The target is a DUF5348 domain-containing protein, or possibly one domain of it, with this sequence: MIIGIEKLSKEQKDLMFRTNELHTKCVGNDYKDGMKITKVWLDENNTVCVKLRNGEWYHYYENDTWA

Its binding site combines a helix, strands and a loop. The starting design is an 84-residue minibinder: SIERLAREMVEKLSPEQREAMKAYVRRELGGAEVGKLSPRQVRRLANRAVVQNPHLSLEEKQESFKHFEGSPRFAREFLKILLQ

Modelled complex:
């Protein structure tokens, strides 16, 4: 269950999941469970923002990058 | 060593890549010291410096994220060396 997912368009959901998959590939296997998304929201620029199980949060950008 | 690996990463940057990244980091820091940033702040600053760099390809950006995502200490050392 991802809190706030109901506020995303289909395109925004697709971006969220695609970007999270790429992001998860950047961590070692022991850390991948912590990369699962727990909350999602849109910032003032309509950028998809996610909070992860590991307690970190990120902007997920349309060009397959994050910060 | 983390310092050696971070130095190698900085040295692989082209002059254009390095100067754009250095300029971004200096602007975002506004006088703050890299050594005083939290691990989250360090990671985000390093990632943003990569995202905002117009001279890095997408492949280069994603490769850089692999180094920073797992190691705030690596990201911090990278930023320190970049700013030298």
């Amino acid at each position: 269950m991802i809190i706030g997912i109901e506020k995303l368009s289909k395109e925004q959901k697709d971006l969220m999941f695609r970007t999270n998959e790429l992001h998860t590939k950047c961590v070692g296997n022991d850390y991948k469970d912590g990369m699962k998304i727990t909350k999602v929201w849109l910032d003032e620029n309509n950028t998809v923002c996610v909070k992860l199980r590991n307690g970190e949060w990120y902007h997920y950008y349309e060009n397959d990058t994050w910060a | 060593s983390i310092e050696r690996l971070a130095r190698e990463m900085v040295e692989k940057l082209s002059p254009e890549q390095r100067e754009a990244m250095k300029a971004y980091v200096r602007r975002e820091l506004g006088g703050a010291e890299v050594g005083k940033l939290s691990p989250r702040q360090v990671r985000r600053l390093a990632n943003r410096a990569v995202v905002q760099n117009p001279h890095l390809s997408l492949e280069e950006k994603q490769e850089s994220f692999k180094h920073f995502e797992g190691s705030p200490r690596f990201a911090r050392e990278f930023l320190k060396i970049l700013l030298q």

The target's helix contributes Leu22, His23 and Cys26, while its strands and loop supply most of the residues from Glu56 to Ala67. The binder meets them with its third and fourth helices, and every mutation below is in the binder. All structures here are predictions, and every statement about binding is drawn from them, not from measurement.

What happens with serine in place of Val51, which rests against target Tyr61 and Thr65, and histidine in place of Phe65, which lies on target Thr65 and Trp66?

Result: Predicted affinity is higher, and this mutant becomes the current lead. Ser51 still touches Tyr61 and hydrogen-bonds to target Thr65, with a backbone hydrogen bond to target Asn63. His65 keeps the ring's contacts and bonds to the backbone of target Trp66. This patch seems to suit polar partners.

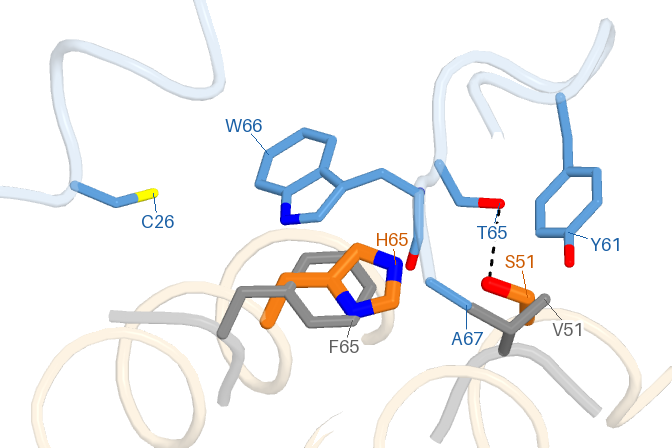
Serine in place of Val51 and histidine in place of Phe65 near target Tyr61, Thr65 and Trp66, with old side chains gray, new ones orange and target residues blue. Each close-up shows one of several predicted models, with close polar atoms joined by dashes; the text goes by what most predictions agree on, which may be fewer bonds.

Binder Asn47 sits against target Ala67. How does arginine in place of Asn47 fare?

Result: It brings a large predicted loss. Arg47 also reaches target Tyr58, but despite new hydrogen bonds elsewhere, binder Arg43, Arg44 and Ser51 each lose a contact. The longer side chain may crowd its neighbors.

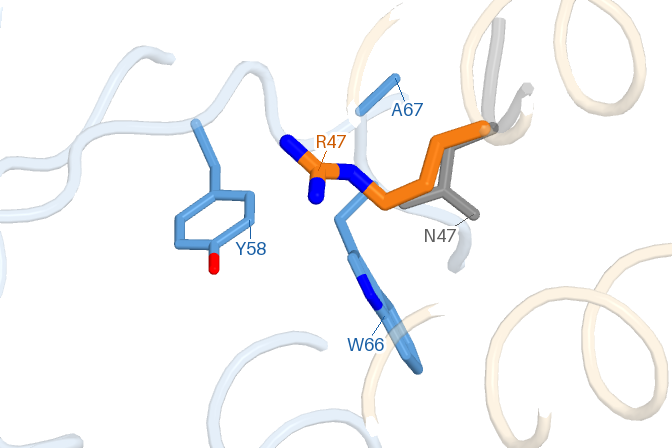
Arginine in place of Asn47, near target Tyr58, Trp66 and Ala67.

What about serine in place of Glu69, a fourth-helix residue that hydrogen-bonds to target His23 and Tyr58?

Result: The mutant ranks far lower. Ser69 only grazes target His23 and Trp66, probably being too short to keep the bonds.

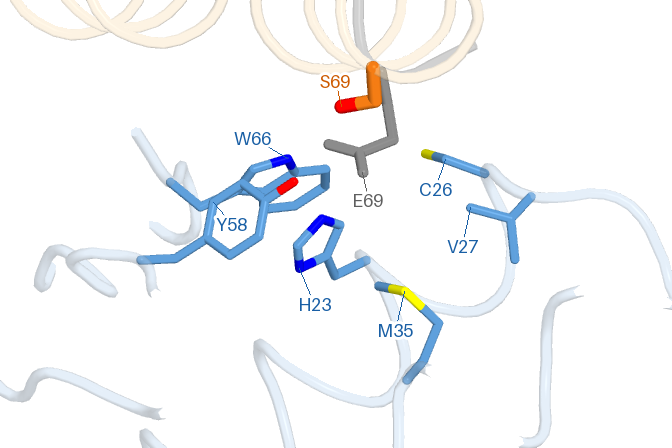
Serine in place of Glu69, near target His23, Tyr58 and Trp66.

Binder Ser51 hydrogen-bonds to target Thr65. What does alanine in place of Ser51 do?

Result: Predicted affinity is much lower. Contacts with target Tyr61 and Asn63 survive, but the Thr65 bond disappears, suggesting that the hydroxyl matters beyond serine's small size.

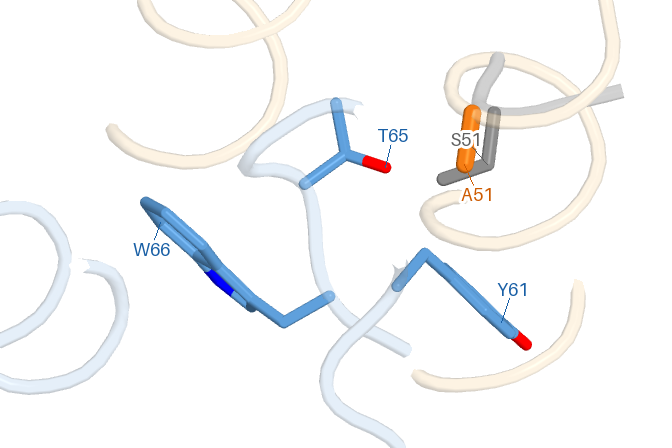
Alanine in place of Ser51, near target Tyr61 and Thr65.

What follows from tyrosine in place of Asn47 and threonine in place of Lys61, where the old residues touch target Ala67 and Thr65, respectively?

Result: The pair is predicted to be strongly deleterious. The binder cannot be placed reliably, so contacts offer no explanation, and neither mutation can be singled out.

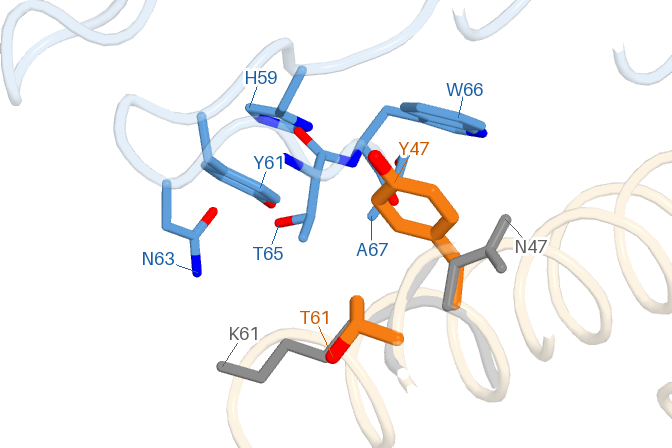
Tyrosine in place of Asn47 and threonine in place of Lys61, overlaid on the earlier design's pose near target Thr65 and Ala67.

On the binder's third helix, Arg43 forms a salt bridge with target Glu56 and leans on target Tyr58. How does methionine in place of Arg43 compare?

Result: It ranks far lower, and its position on the target is uncertain. Methionine is long but uncharged, so losing the salt bridge is a plausible cause.

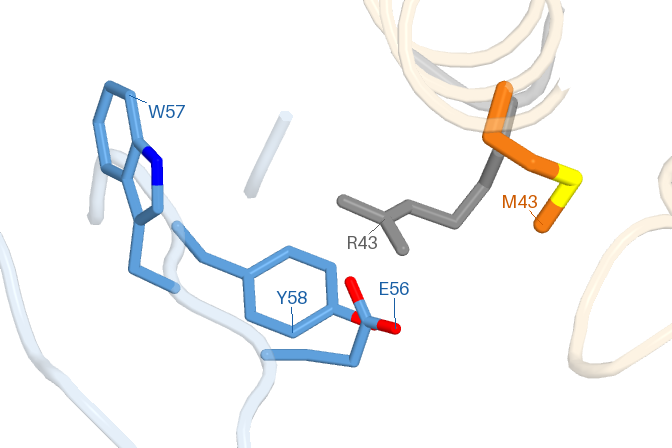
Methionine in place of Arg43, near target Glu56 and Tyr58.

What of asparagine in place of Leu58, which touches target Asp64, with tyrosine in place of Glu69, the partner of target His23 and Tyr58?

Result: The predicted loss is large, and no dependable binding arrangement emerges. A bulky ring may fit poorly where the carboxylate sits, though either mutation could be responsible.

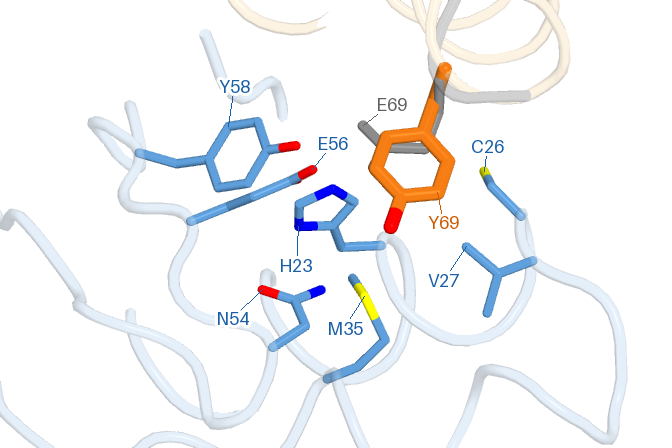
Tyrosine in place of Glu69, near target His23 and Tyr58.

How does tryptophan in place of Arg43 fare, given arginine's contacts with target Glu56 and Tyr58?

Result: Predicted affinity is far lower, with no trustworthy placement. Like methionine, tryptophan lacks the positive charge that Glu56 appears to favor.

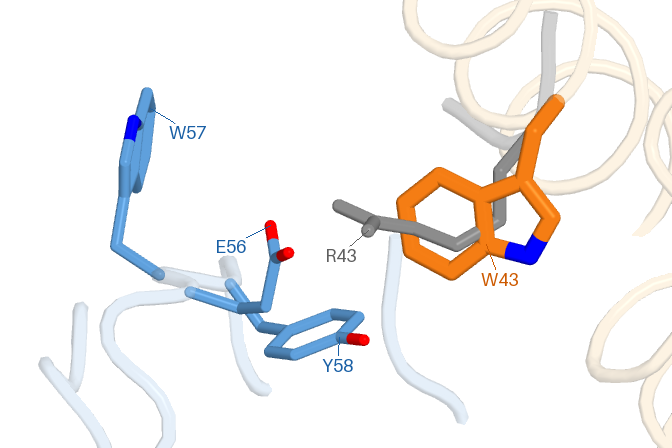
Tryptophan in place of Arg43, near target Glu56, Trp57 and Tyr58.

Binder Leu58 and Lys66 touch target Asp64 and Cys26, respectively. What happens with proline in place of Leu58 and phenylalanine in place of Lys66?

Result: The modelled interface deteriorates. Phe66 still meets Cys26 and contacts appear elsewhere, but Pro58 has no lasting hold on the target, which may account for the decline.

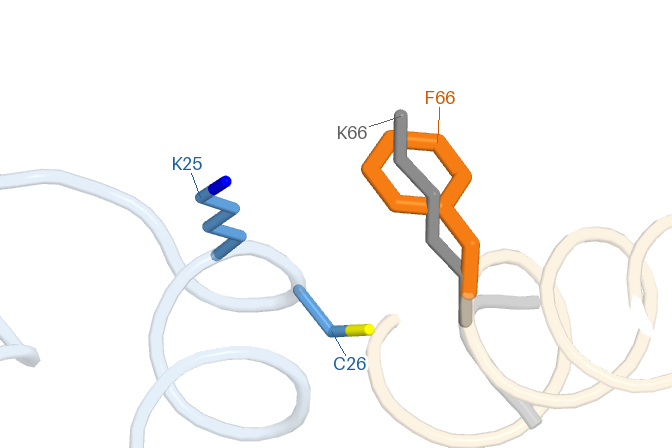
Phenylalanine in place of Lys66, near target Lys25 and Cys26.

What about lysine in place of Arg44, which bonds to the backbone of target Trp57 and Ala67, plus glutamate in place of Ser51, which bonds to target Thr65?

Result: This mutant ranks much lower and cannot be positioned with confidence. Lysine may fail to span both backbone sites, or glutamate may be too large for serine's niche.

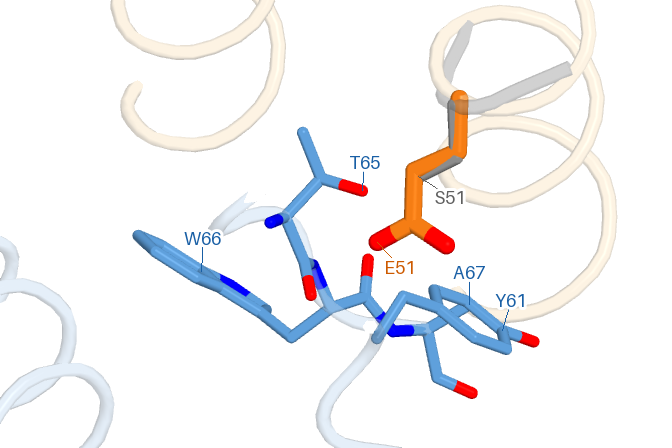
Glutamate in place of Ser51, overlaid on the earlier design's pose near target Tyr61 and Thr65.

What comes of valine in place of Ser51, the partner of target Thr65, alongside serine in place of Gly70, which has no stable target contact?

Result: There is a large predicted loss. Val51 keeps target Tyr61 but forfeits the bonds to target Thr65 and Asn63, while Ser70 merely brushes target Cys26. As with alanine, the missing hydroxyl at 51 is a likely contributor.

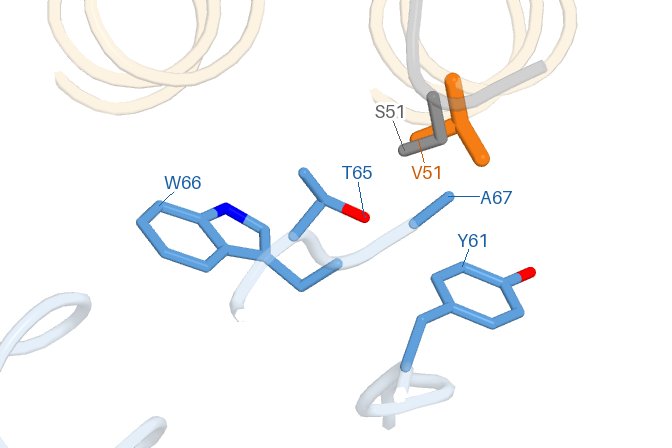
Valine in place of Ser51, near target Tyr61 and Thr65.

Binder Glu69 bonds to target His23 and Tyr58, while fifth-helix Arg73 makes no regular target contact. How do methionine in place of Glu69 and glutamate in place of Arg73 fare?

Result: Together they are predicted to be highly deleterious, leaving the binding geometry unresolved. Methionine cannot reproduce glutamate's hydrogen bonds, although the charge reversal at 73 might also matter.

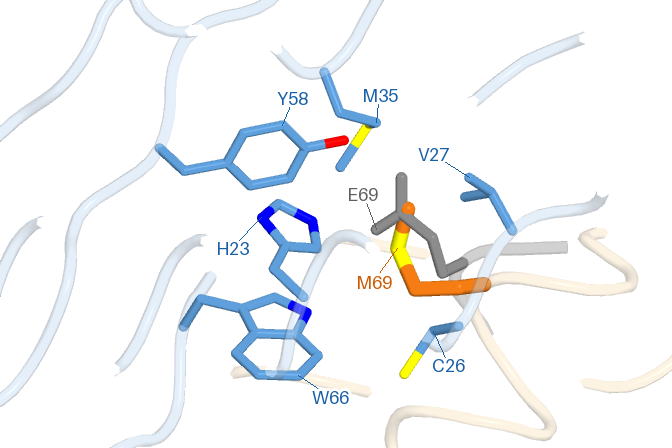
Methionine in place of Glu69, near target His23 and Tyr58.

And aspartate in place of Glu69, that same partner of target His23 and Tyr58?

Result: The modelled interface improves, making this the current lead. Asp69 bonds to target His23 and Trp66 while resting on Tyr58, and binder Gln62 now touches Trp66 too. The shorter side chain apparently positions the same acidic group better.

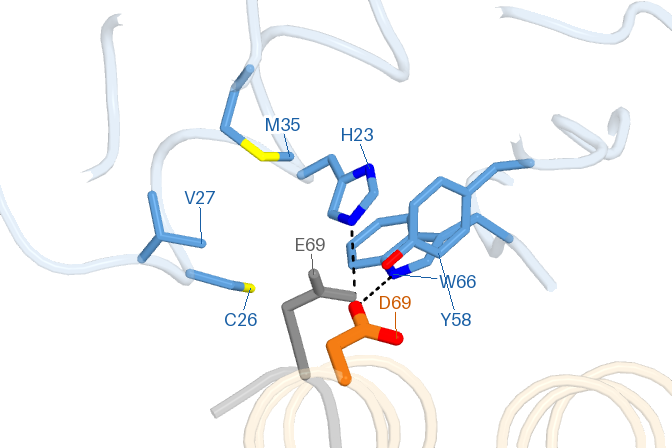
Aspartate in place of Glu69, near target His23, Tyr58 and Trp66.

What about tryptophan in place of Arg40, which forms a salt bridge with target Glu56, and methionine in place of Gln62, which bonds to the backbone of target Asp64?

Result: Predicted affinity is much lower. Trp40 and Met62 lie against target Trp57 and Trp66, respectively, but both polar links vanish, as do binder Arg44's bonds to the target backbone. Nonpolar contact seems a poor substitute here.

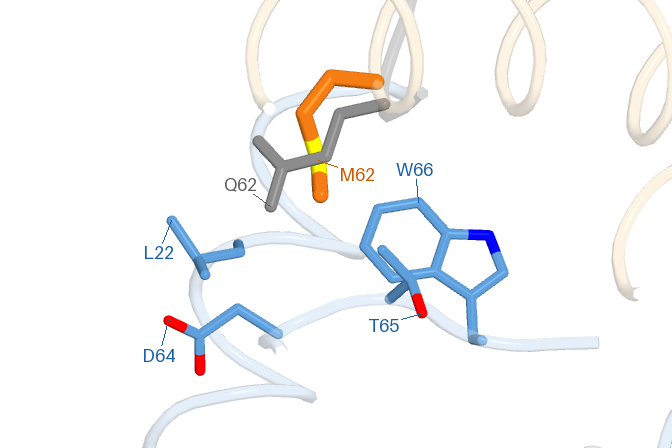
Methionine in place of Gln62, near target Asp64 and Trp66.

What happens with glutamine in place of Leu58, which touches target Asp64, and arginine in place of Lys66, which touches target Cys26?

Result: The pair ranks far lower. Arg66 retains Cys26, but Gln58 scarcely reaches Asp64, and binder Arg48 loses its bond to target Tyr61. As in the proline mutant, poorer packing at 58 may contribute, but position 66 changes both times.

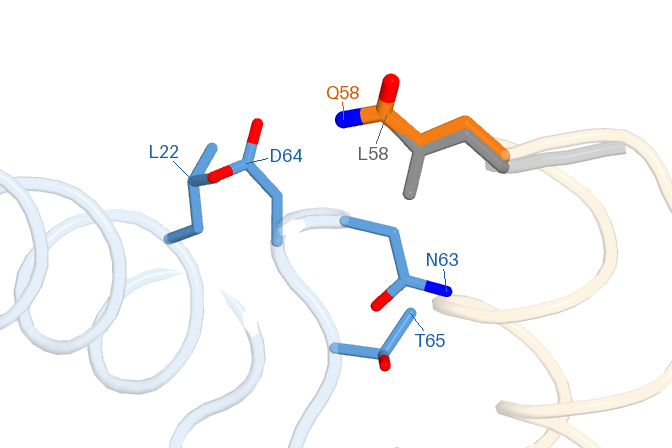
Glutamine in place of Leu58, near target Asn63 and Asp64.

Neither Ser64 nor Gly70 of the binder consistently meets the target. What does alanine in place of each do?

Result: The change is predicted to be roughly neutral and is not kept. Neither alanine engages the target, which probably explains the similar ranking.

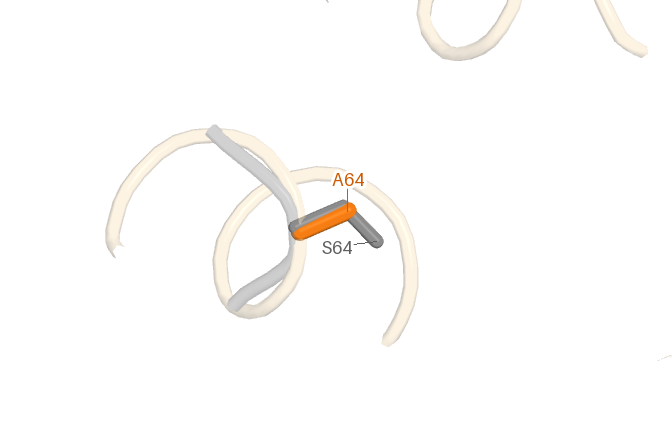
Alanine in place of Ser64, with no target residue close enough to draw.

How does tyrosine in place of Arg44, which bonds to the backbone of target Trp57 and Ala67, fare with phenylalanine in place of Gln52, which has no persistent target contact?

Result: There is a predicted gain, and both mutations join the current lead. Tyr44 lies against target His59 and Ala67, Phe52 meets target Tyr61, and binder Arg40 picks up a bond to the Trp57 backbone. The added aromatic packing may outweigh the lost bonds, though neither mutation is tested alone.

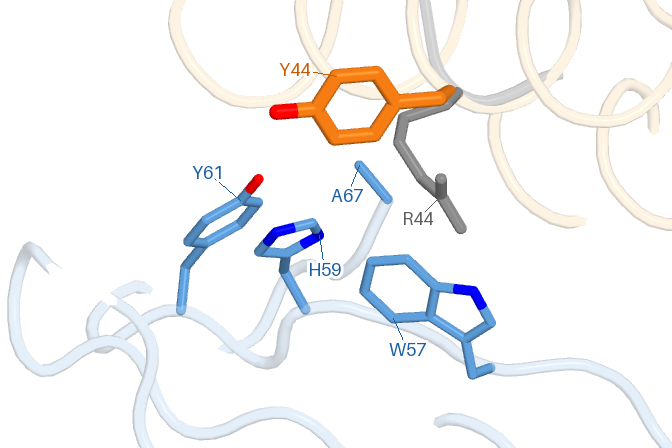
Tyrosine in place of Arg44, near target Trp57, His59 and Ala67.

This last mutant is the best design overall. It carries Tyr44, Ser51, Phe52, His65 and Asp69, has a confidently modelled interface, and ranks far higher than the start: SIERLAREMVEKLSPEQREAMKAYVRRELGGAEVGKLSPRQVRYLANRAVSFNPHLSLEEKQESHKHFDGSPRFAREFLKILLQ

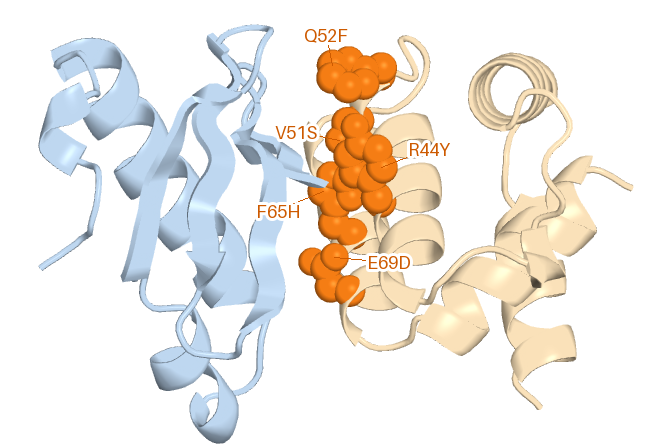
The final complex, with the target pale blue, the binder pale orange and side chains that differ from the start as orange spheres.

What does this target want from a binder? The predictions favor short, well-placed polar groups: serine at 51 for target Thr65, and an acid at 69, preferably aspartate, for target His23 and Trp66. They also favor arginine at 43, and probably 40, opposite target Glu56. Paired mutations give less direct support to binder His65 and Gln62 along the target backbone, Leu58 against target Asp64, and aromatic rings at 44 and 52 against target His59 and Tyr61. The predictions argue against bulky residues at 47, removing the hydroxyl at 51 or the carboxylate at 69, and trading the salt bridges for hydrophobic side chains.